Designing an antibody Fv against a Bacillales cytoplasmic protein

The target is a cytoplasmic protein from Bacillales: MFFSKKQKLRREYDEKLVGLIKGAKQDLDDIQHLEGIADDFELSTIAQKKIAESKYFYLFKEARIRKVLIK

The starting Fv, numbered sequentially along each chain: VH: QVQLVESGGGVVQPGRSLRLSCAASGFTDDFNPMHWVRQAPGKGLEWVALIFYGGSIKYYSDSVKGRFTISRDNSKNTLYLQLKSLRPDDTAVYYCVGLSGSTFSQAFAHWGQGTLVTVSS VL: DIQMTQSPSSLSASIGDRVTITCRASRHIDNDLNWYQHKPGRAPKLLIYEASNLQAGVPSRFSGSGSGTDFTFTISSLQPEDFATYYCQQDDSFRSAFGGGTKVDIK

Modelled complex:
Amino acid sequence: MFFSKKQKLRREYDEKLVGLIKGAKQDLDDIQHLEGIADDFELSTIAQKKIAESKYFYLFKEARIRKVLIK
Amino acid sequence: QVQLVESGGGVVQPGRSLRLSCAASGFTDDFNPMHWVRQAPGKGLEWVALIFYGGSIKYYSDSVKGRFTISRDNSKNTLYLQLKSLRPDDTAVYYCVGLSGSTFSQAFAHWGQGTLVTVSS
Amino acid sequence: DIQMTQSPSSLSASIGDRVTITCRASRHIDNDLNWYQHKPGRAPKLLIYEASNLQAGVPSRFSGSGSGTDFTFTISSLQPEDFATYYCQQDDSFRSAFGGGTKVDIK
Repeated sequence: MFFSKKQKLRREYDEKLVGLIKGAKQDLDDIQHLEGIADDFELSTIAQKKIAESKYFYLFKEARIRKVLIK
Repeated sequence: QVQLVESGGGVVQPGRSLRLSCAASGFTDDFNPMHWVRQAPGKGLEWVALIFYGGSIKYYSDSVKGRFTISRDNSKNTLYLQLKSLRPDDTAVYYCVGLSGSTFSQAFAHWGQGTLVTVSS
Repeated sequence: DIQMTQSPSSLSASIGDRVTITCRASRHIDNDLNWYQHKPGRAPKLLIYEASNLQAGVPSRFSGSGSGTDFTFTISSLQPEDFATYYCQQDDSFRSAFGGGTKVDIK
């Protein structure tokens, strides 16, 4: 099937965006797992979690704006 | 198509525990969270909790944090809400809520019928 | 957390009236605001998503507008089936929140 140049570039961008979202989700999962087994609260861990949450949500919202489809 | 069916509601005394279940079908998207939303008698809608497909990313409203636990068993397509240390103001209809499975939309497009939890002495 | 202030808390209107409901966010939430209709004994129903997009199957007399902090929901000509409670909901955060609701009574 033939795709226009614009359609091919959009798909490539969307695929990269999904990859970034998966990476950000994994980073957040890792931080939440560490938080669940740590006995002490650390300010640096709290800050890292907030940064990871913000990164994940930002990418999630970008995908919403672009109406990216997940397969 | 998405179908959501809640169960596990009932009448319990304050301080007791209850586990709500939501049988979900049609959800295969691990990016979209599933939610619990409740409505107390005579009150508005209140968001309660969310969990992502992988099960480790969870968020709670301040009103339930530390007392309620959201979880999911993806092999059974089932969402859970464990209610501990129940109070009379936890009395509500509890809805299982899902999003579109094909986009990153965060609008609550799919609702179960709700299950009633009554906390009274 | 983001607080949603919805007004009025209730209103009465006649069939055919134009009904306007407002919702204000405690911070800028772009267009990440949704509107729901809730009738007693039924699950809430999504009407409007992303501030102004009509959900499939929802009558065109319903509309939404606004962005940032101030949002408006309108029923252009109130019908008997429209008496319900209406809620706004922000999804500009994973920790979502609803407005307090607006009960619309038919005079």

All structures and binding effects described here are computed predictions, and none has been measured.

1. Heavy-chain L99P and Q106F alter CDR-H3 of the starting design, our first reference, which has no reliable pose from which to read contacts. In this variant, predicted binding is stronger, and it becomes the reference. Heavy-chain F106 lies against target F57 and F60, while P99 makes no lasting contact. Aromatic packing plausibly helps, but the proline could also shape the loop.

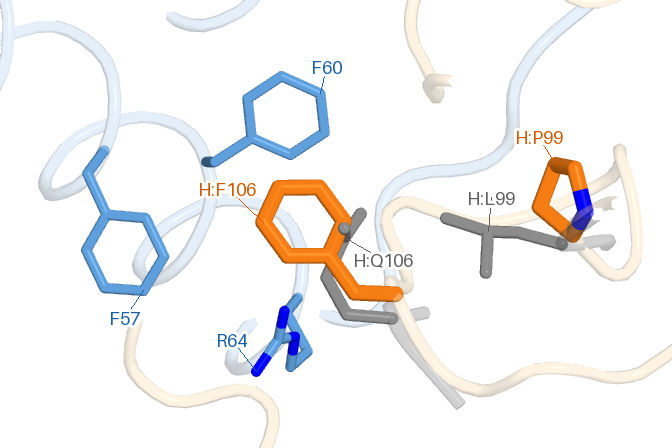
Heavy-chain Q106F and L99P with target F57, F60 and R64; old side chains are gray, new ones orange and target residues blue. Dashes in these pictures mark polar contacts in a single prediction; only those that persist from model to model count as bonds in the text.

2. Heavy-chain Y53F changes a residue with no stable contact, and light-chain F94Y one resting on target Y56 and F57. Predicted affinity is higher, and both are kept. The pose shifts: heavy-chain F53 meets target K25, L28, D29 and Y56, and light-chain Y94 meets target F57, K61 and R64. Losing the hydroxyl may let F53 settle against the helices, though neither edit is isolated.

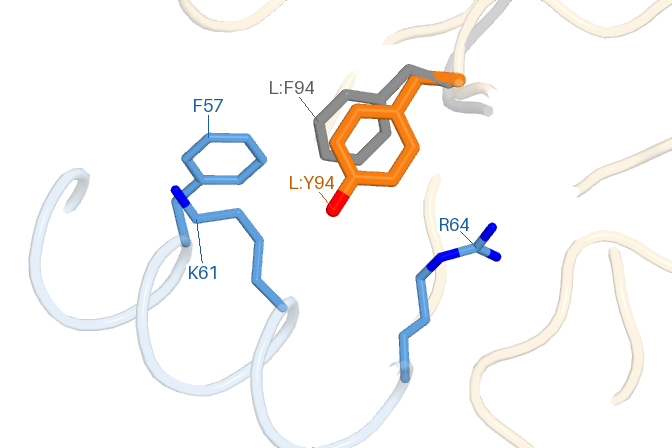
Light-chain F94Y with target F57, K61 and R64, the old binder superposed on the new pose.

3. Light-chain E50Y replaces a CDR-L2 glutamate that only grazes target K67. It leaves the Fv a stronger predicted binder and joins the reference. The tyrosine packs against K67, although heavy-chain T103 loses target L69. A ring along the lysine's aliphatic stem probably offers more than a poorly engaged charge.

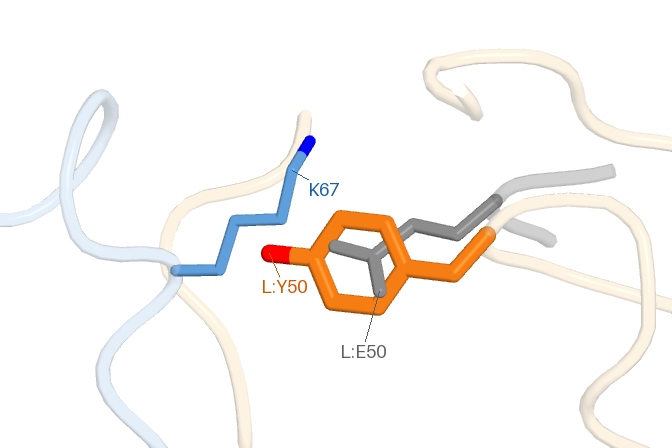
Light-chain E50Y with target K67.

4. Heavy-chain S56Y removes a CDR-H2 serine that hydrogen-bonds to target E53. With it installed, the Fv is expected to be an equivalent binder, so the reference stays. The ring reaches target K49 and K50, and backbone hydrogen bonds form with E53, but heavy-chain G54 loses its bond to target Q32. Gains and losses may cancel.

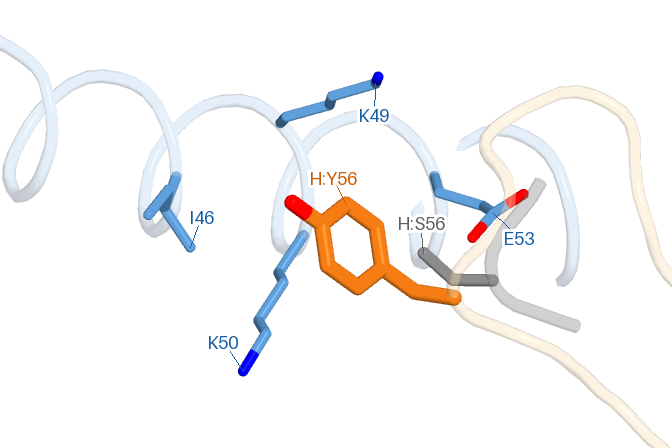
Heavy-chain S56Y with target I46, K49, K50 and E53.

5. Heavy-chain F104E replaces a ring nestled among target I21, F60, A63, R64, V68 and I70, while light-chain D92N alters a residue that brushes R64. The pair pushes predicted binding sharply downward and is dropped. No reliable pose remains. A carboxylate in that largely hydrophobic pocket is the likely trouble, though D92N is not cleared.

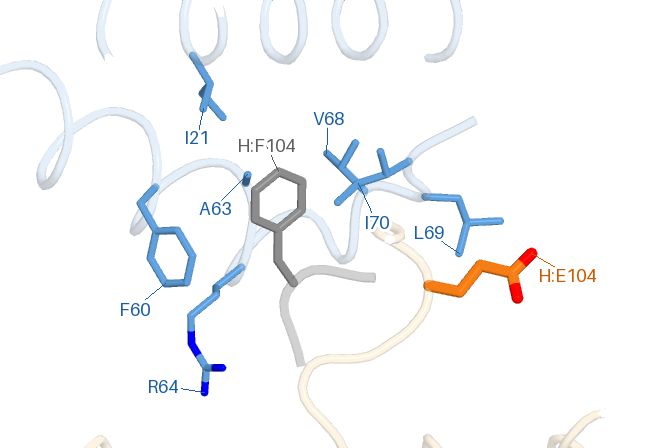
Heavy-chain F104E, superposed on the earlier pose, with target I21, F60, A63, R64, V68, L69 and I70.

6. Heavy-chain F52Y changes a ring on target F57 and F60, and light-chain Y94N one on target F57 and R64. In this variant, modelled binding is about as strong as in the reference, which stands. Heavy-chain Y52 keeps both contacts, while light-chain N94 only skims F57. The light-chain ring seems dispensable here, unless the edits offset each other.

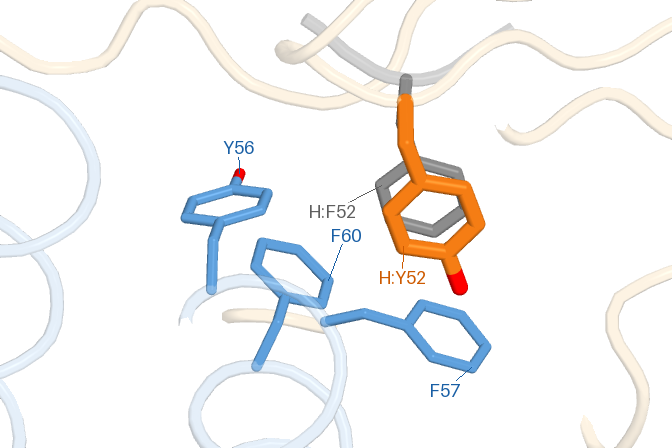
Heavy-chain F52Y with target Y56, F57 and F60.

7. Heavy-chain G101R enlarges a glycine at the edge of target I70, and heavy-chain F106Q removes the ring from target F60 and R64. Predicted affinity is far lower, and neither is kept. The arginine hardly reaches I70, and the glutamine only grazes R64. Lost aromatic packing is a plausible cause, but the arginine could also strain the loop.

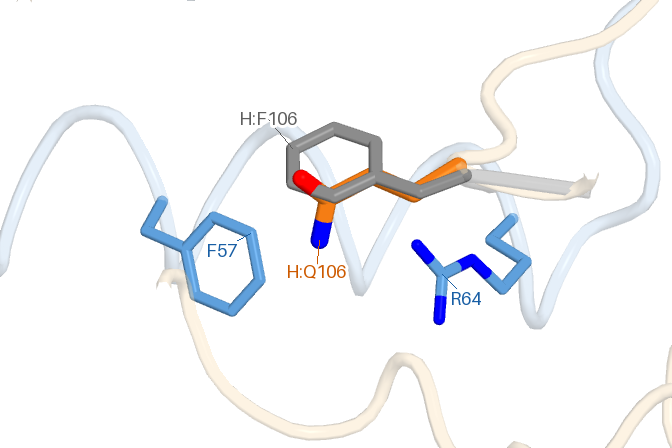
Heavy-chain F106Q with target F57 and R64, the old binder superposed on the new pose.

8. Heavy-chain F31L trims a CDR-H1 residue lying on target I21, K22, K25 and I70, and heavy-chain S56Y again replaces the serine bonded to target E53. Together they make a stronger predicted binder, the new reference. Leucine keeps the same partners, including a backbone hydrogen bond to target Y56, and tyrosine repeats its contacts from trial 4. Since S56Y alone was neutral, I suspect leucine fits better, either by itself or in concert with the tyrosine.

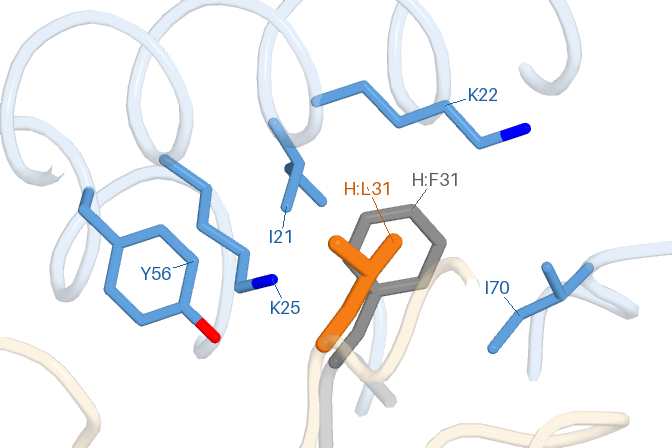
Heavy-chain F31L with target I21, K22, K25, Y56 and I70.

9. Light-chain S93G removes a CDR-L3 side chain in marginal contact with target R64. With glycine installed, predicted binding is equivalent, and the reference is unchanged. A backbone hydrogen bond to R64 appears while one from heavy-chain D30 to target K25 goes, perhaps an even trade.

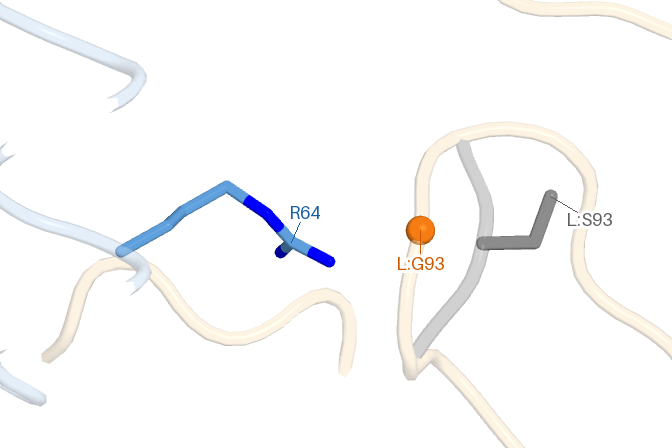
Light-chain S93G with target R64.

10. Heavy-chain G101A adds a methyl where glycine brushes target I70 and K71. Computed binding hardly moves, and the edit is not kept. Alanine still only skims I70, so it seems tolerated without adding useful packing.

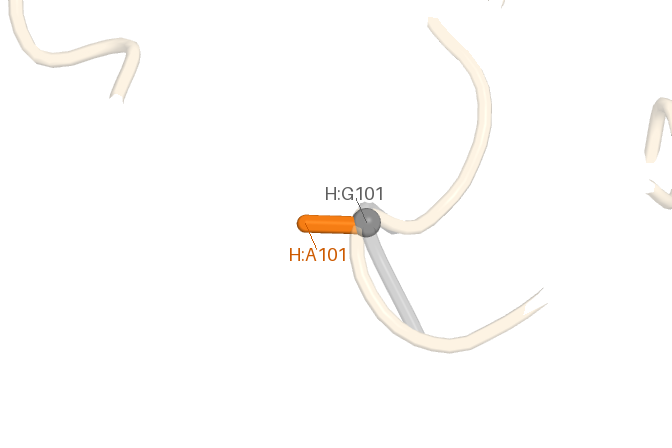
Heavy-chain G101A, with no target residue near enough to draw.

11. Heavy-chain L31E puts an acid in place of the leucine on target I21, K22, K25 and I70. In this variant, predicted binding is weaker than in the reference, so leucine stays. The glutamate holds no steady contact despite the two lysines. This patch apparently favors nonpolar packing against the isoleucines and lysine stems over a complementary charge.

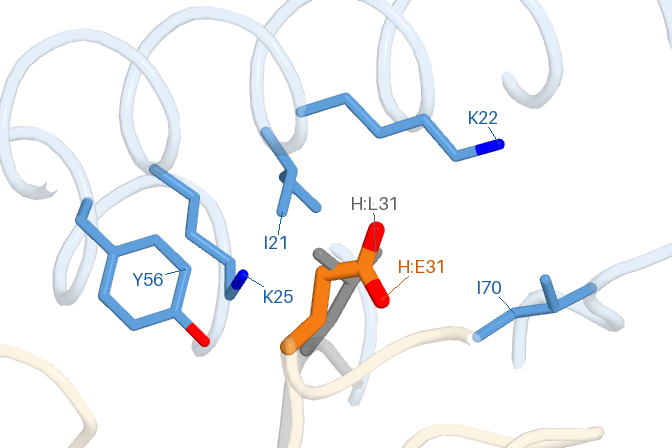
Heavy-chain L31E with target I21, K22, K25, Y56 and I70.

12. Heavy-chain Y56S takes the ring off target K49 and K50, and light-chain Y94R replaces the one on target F57, F60 and R64. Predicted affinity is much lower, and both are discarded. The pose shifts, with the serine moving to target D29 and Q32 and the arginine keeping only F57. Heavy-chain L31 also loses target I21. Serine served in earlier references, so a positive charge near target R64 may be at fault, or the loss of both rings at once.

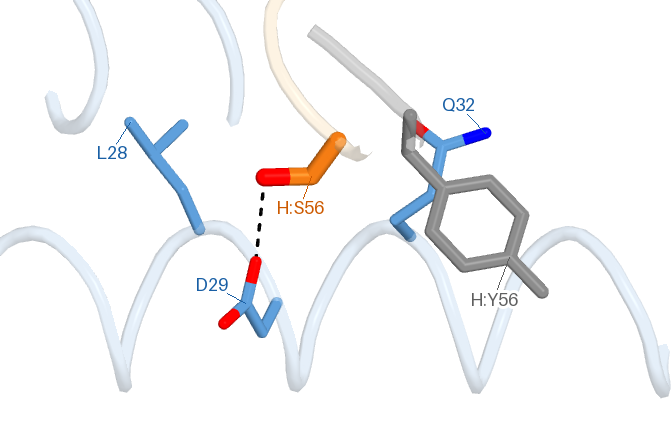
Heavy-chain Y56S with target L28, D29 and Q32, the old binder superposed on the new pose.

13. Heavy-chain G101A returns at the fringe of target I70 and K71, now with heavy-chain S102N, where serine makes a backbone-to-backbone hydrogen bond with I70. They leave an about equally good predicted binder, and the reference holds. Alanine again grazes I70 and asparagine keeps the bond, presumably because it needs only main-chain atoms.

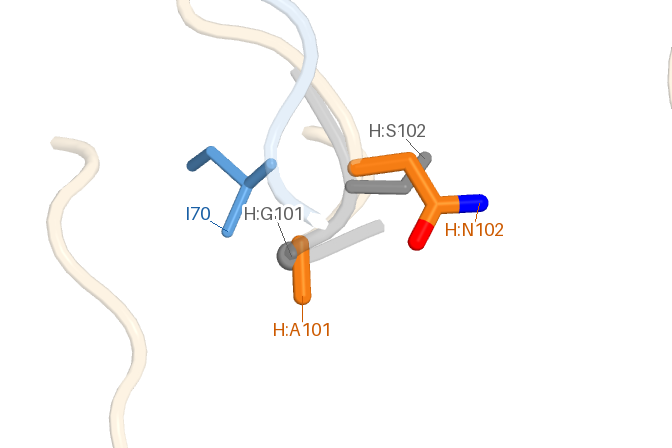
Heavy-chain S102N and G101A with target I70.

14. Heavy-chain S102N, at that same bond to target I70, is paired with heavy-chain A109D, at a position without stable target contact. With both installed, the Fv is expected to bind comparably, and neither is adopted. The backbone bond persists and the aspartate stays off the target, which probably explains the indifference.

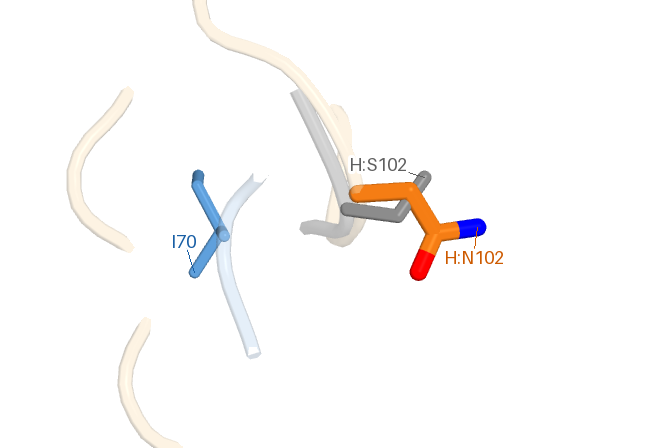
Heavy-chain S102N with target I70.

15. Heavy-chain F106Q and light-chain Y94Q remove two rings from target F60 and R64, the tyrosine also covering F57. They push predicted binding downward and are set aside. Heavy-chain Q106 only brushes its partners, and light-chain Q94 retains just F57. Light-chain D32 and D91 gain salt bridges to target R64, which apparently cannot repay the lost packing.

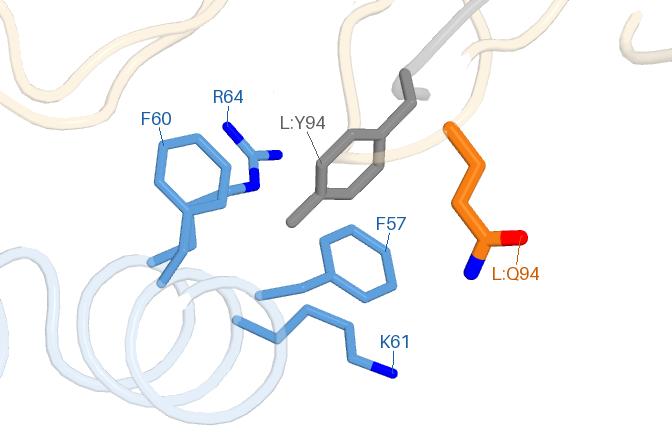
Light-chain Y94Q with target F57, F60, K61 and R64.

16. Heavy-chain G54T and Y56V alter two CDR-H2 residues whose backbones bond to target E53, the tyrosine also lying on K49 and K50. In this variant, predicted binding is far weaker than in the reference, which is retained. There is no trustworthy pose to inspect. Two beta-branched residues may distort the turn around E53, particularly where one replaces glycine.

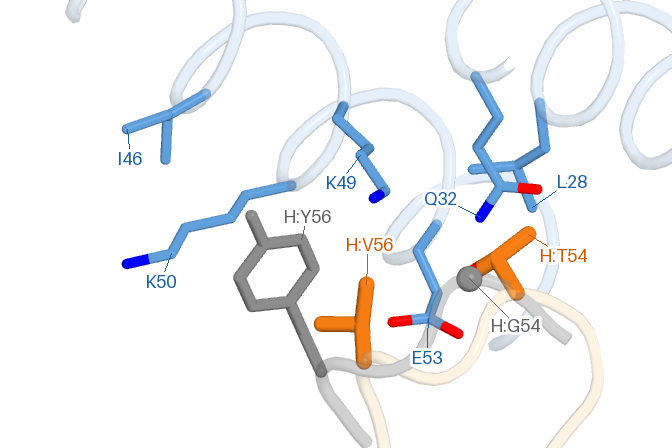
Heavy-chain G54T and Y56V, superposed on the earlier pose, with target L28, Q32, I46, K49, K50 and E53.

17. Light-chain D91T and D92E change two aspartates, the first bonded through its backbone to target R64 and the second barely reaching it. Predicted affinity is similar, so the reference stays. Both contacts are preserved, suggesting that neither depends on aspartate specifically.

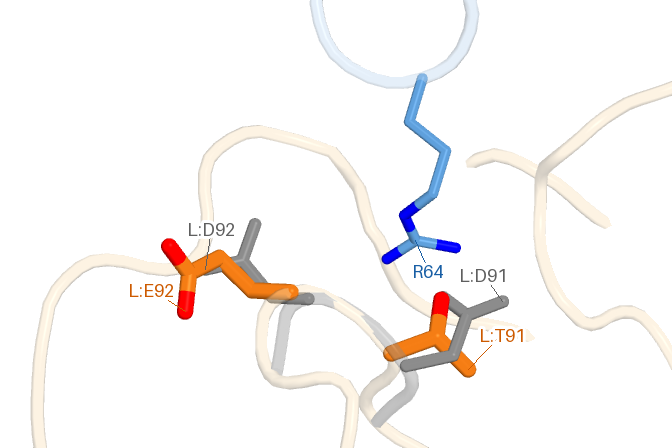
Light-chain D91T and D92E with target R64.

18. Heavy-chain F52Y adds a hydroxyl to the ring on target Y56, F57 and F60, while light-chain N31V replaces an amide hydrogen-bonded to target K67. They leave a weaker predicted binder and are not kept. Tyrosine holds the same partners, but valine only grazes K67, and heavy-chain F106 and light-chain Y94 lose some packing. The missing hydrogen bond may matter despite a new salt bridge from light-chain D30 to K67, though F52Y was never tested alone.

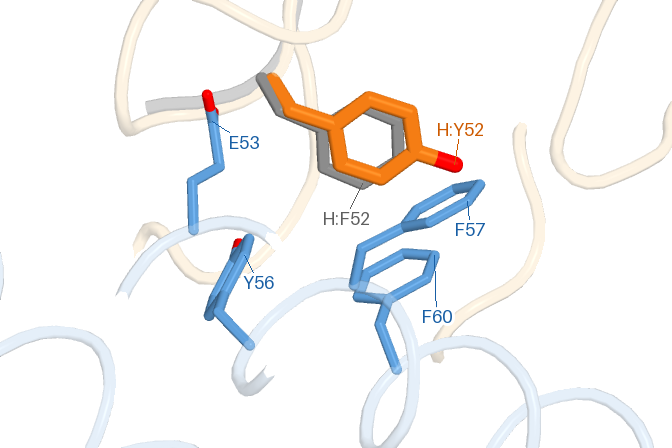
Heavy-chain F52Y with target E53, Y56, F57 and F60.

The best design is the reference from trial 8, carrying heavy-chain F31L, Y53F, S56Y, L99P and Q106F with light-chain E50Y and F94Y. It is predicted to bind far better than the start, with moderate confidence in the modelled interface.

Its sequence: VH: QVQLVESGGGVVQPGRSLRLSCAASGFTDDLNPMHWVRQAPGKGLEWVALIFFGGYIKYYSDSVKGRFTISRDNSKNTLYLQLKSLRPDDTAVYYCVGPSGSTFSFAFAHWGQGTLVTVSS VL: DIQMTQSPSSLSASIGDRVTITCRASRHIDNDLNWYQHKPGRAPKLLIYYASNLQAGVPSRFSGSGSGTDFTFTISSLQPEDFATYYCQQDDSYRSAFGGGTKVDIK

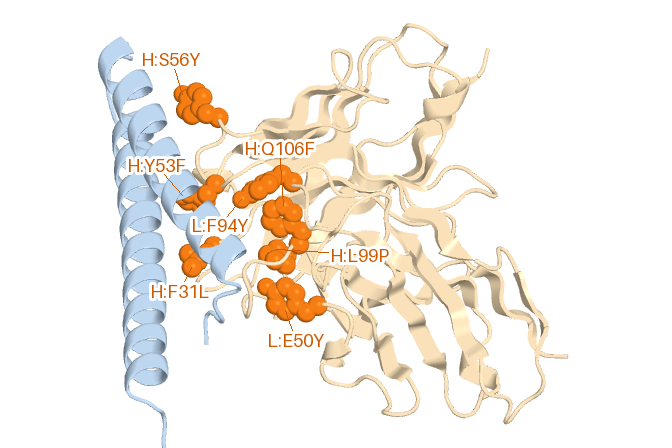
The final complex, with the target pale blue, the binder pale orange and side chains that differ from the start as orange spheres.

The predictions favor a binder that covers this target's exposed nonpolar surface. Heavy-chain F104 fills the pocket around target I21, F60 and I70, while heavy-chain F52 and F106 and the more replaceable light-chain Y94 put rings on the patch around target F57 and F60. Even beside lysines, packing is favored: heavy-chain L31 by target K22 and K25, heavy-chain F53 by target K25 and L28, and light-chain Y50 on target K67.

Around this core, the models favor keeping the glycine-rich CDR-H2 turn against target E53, the backbone of heavy-chain 102 against target I70, and polar light-chain N31 and D32 at target K67. Modest edits at heavy-chain 101, 102 and 109 or light-chain 91 to 93 can be tolerated but bring no predicted gain. The predictions argue against glutamate at heavy-chain 31 or light-chain 50. From paired edits only, they also caution against an acid at heavy-chain 104, glutamine at heavy-chain 106, arginine at heavy-chain 101 or light-chain 94, valine at light-chain 31, and beta-branching at heavy-chain 54 and 56.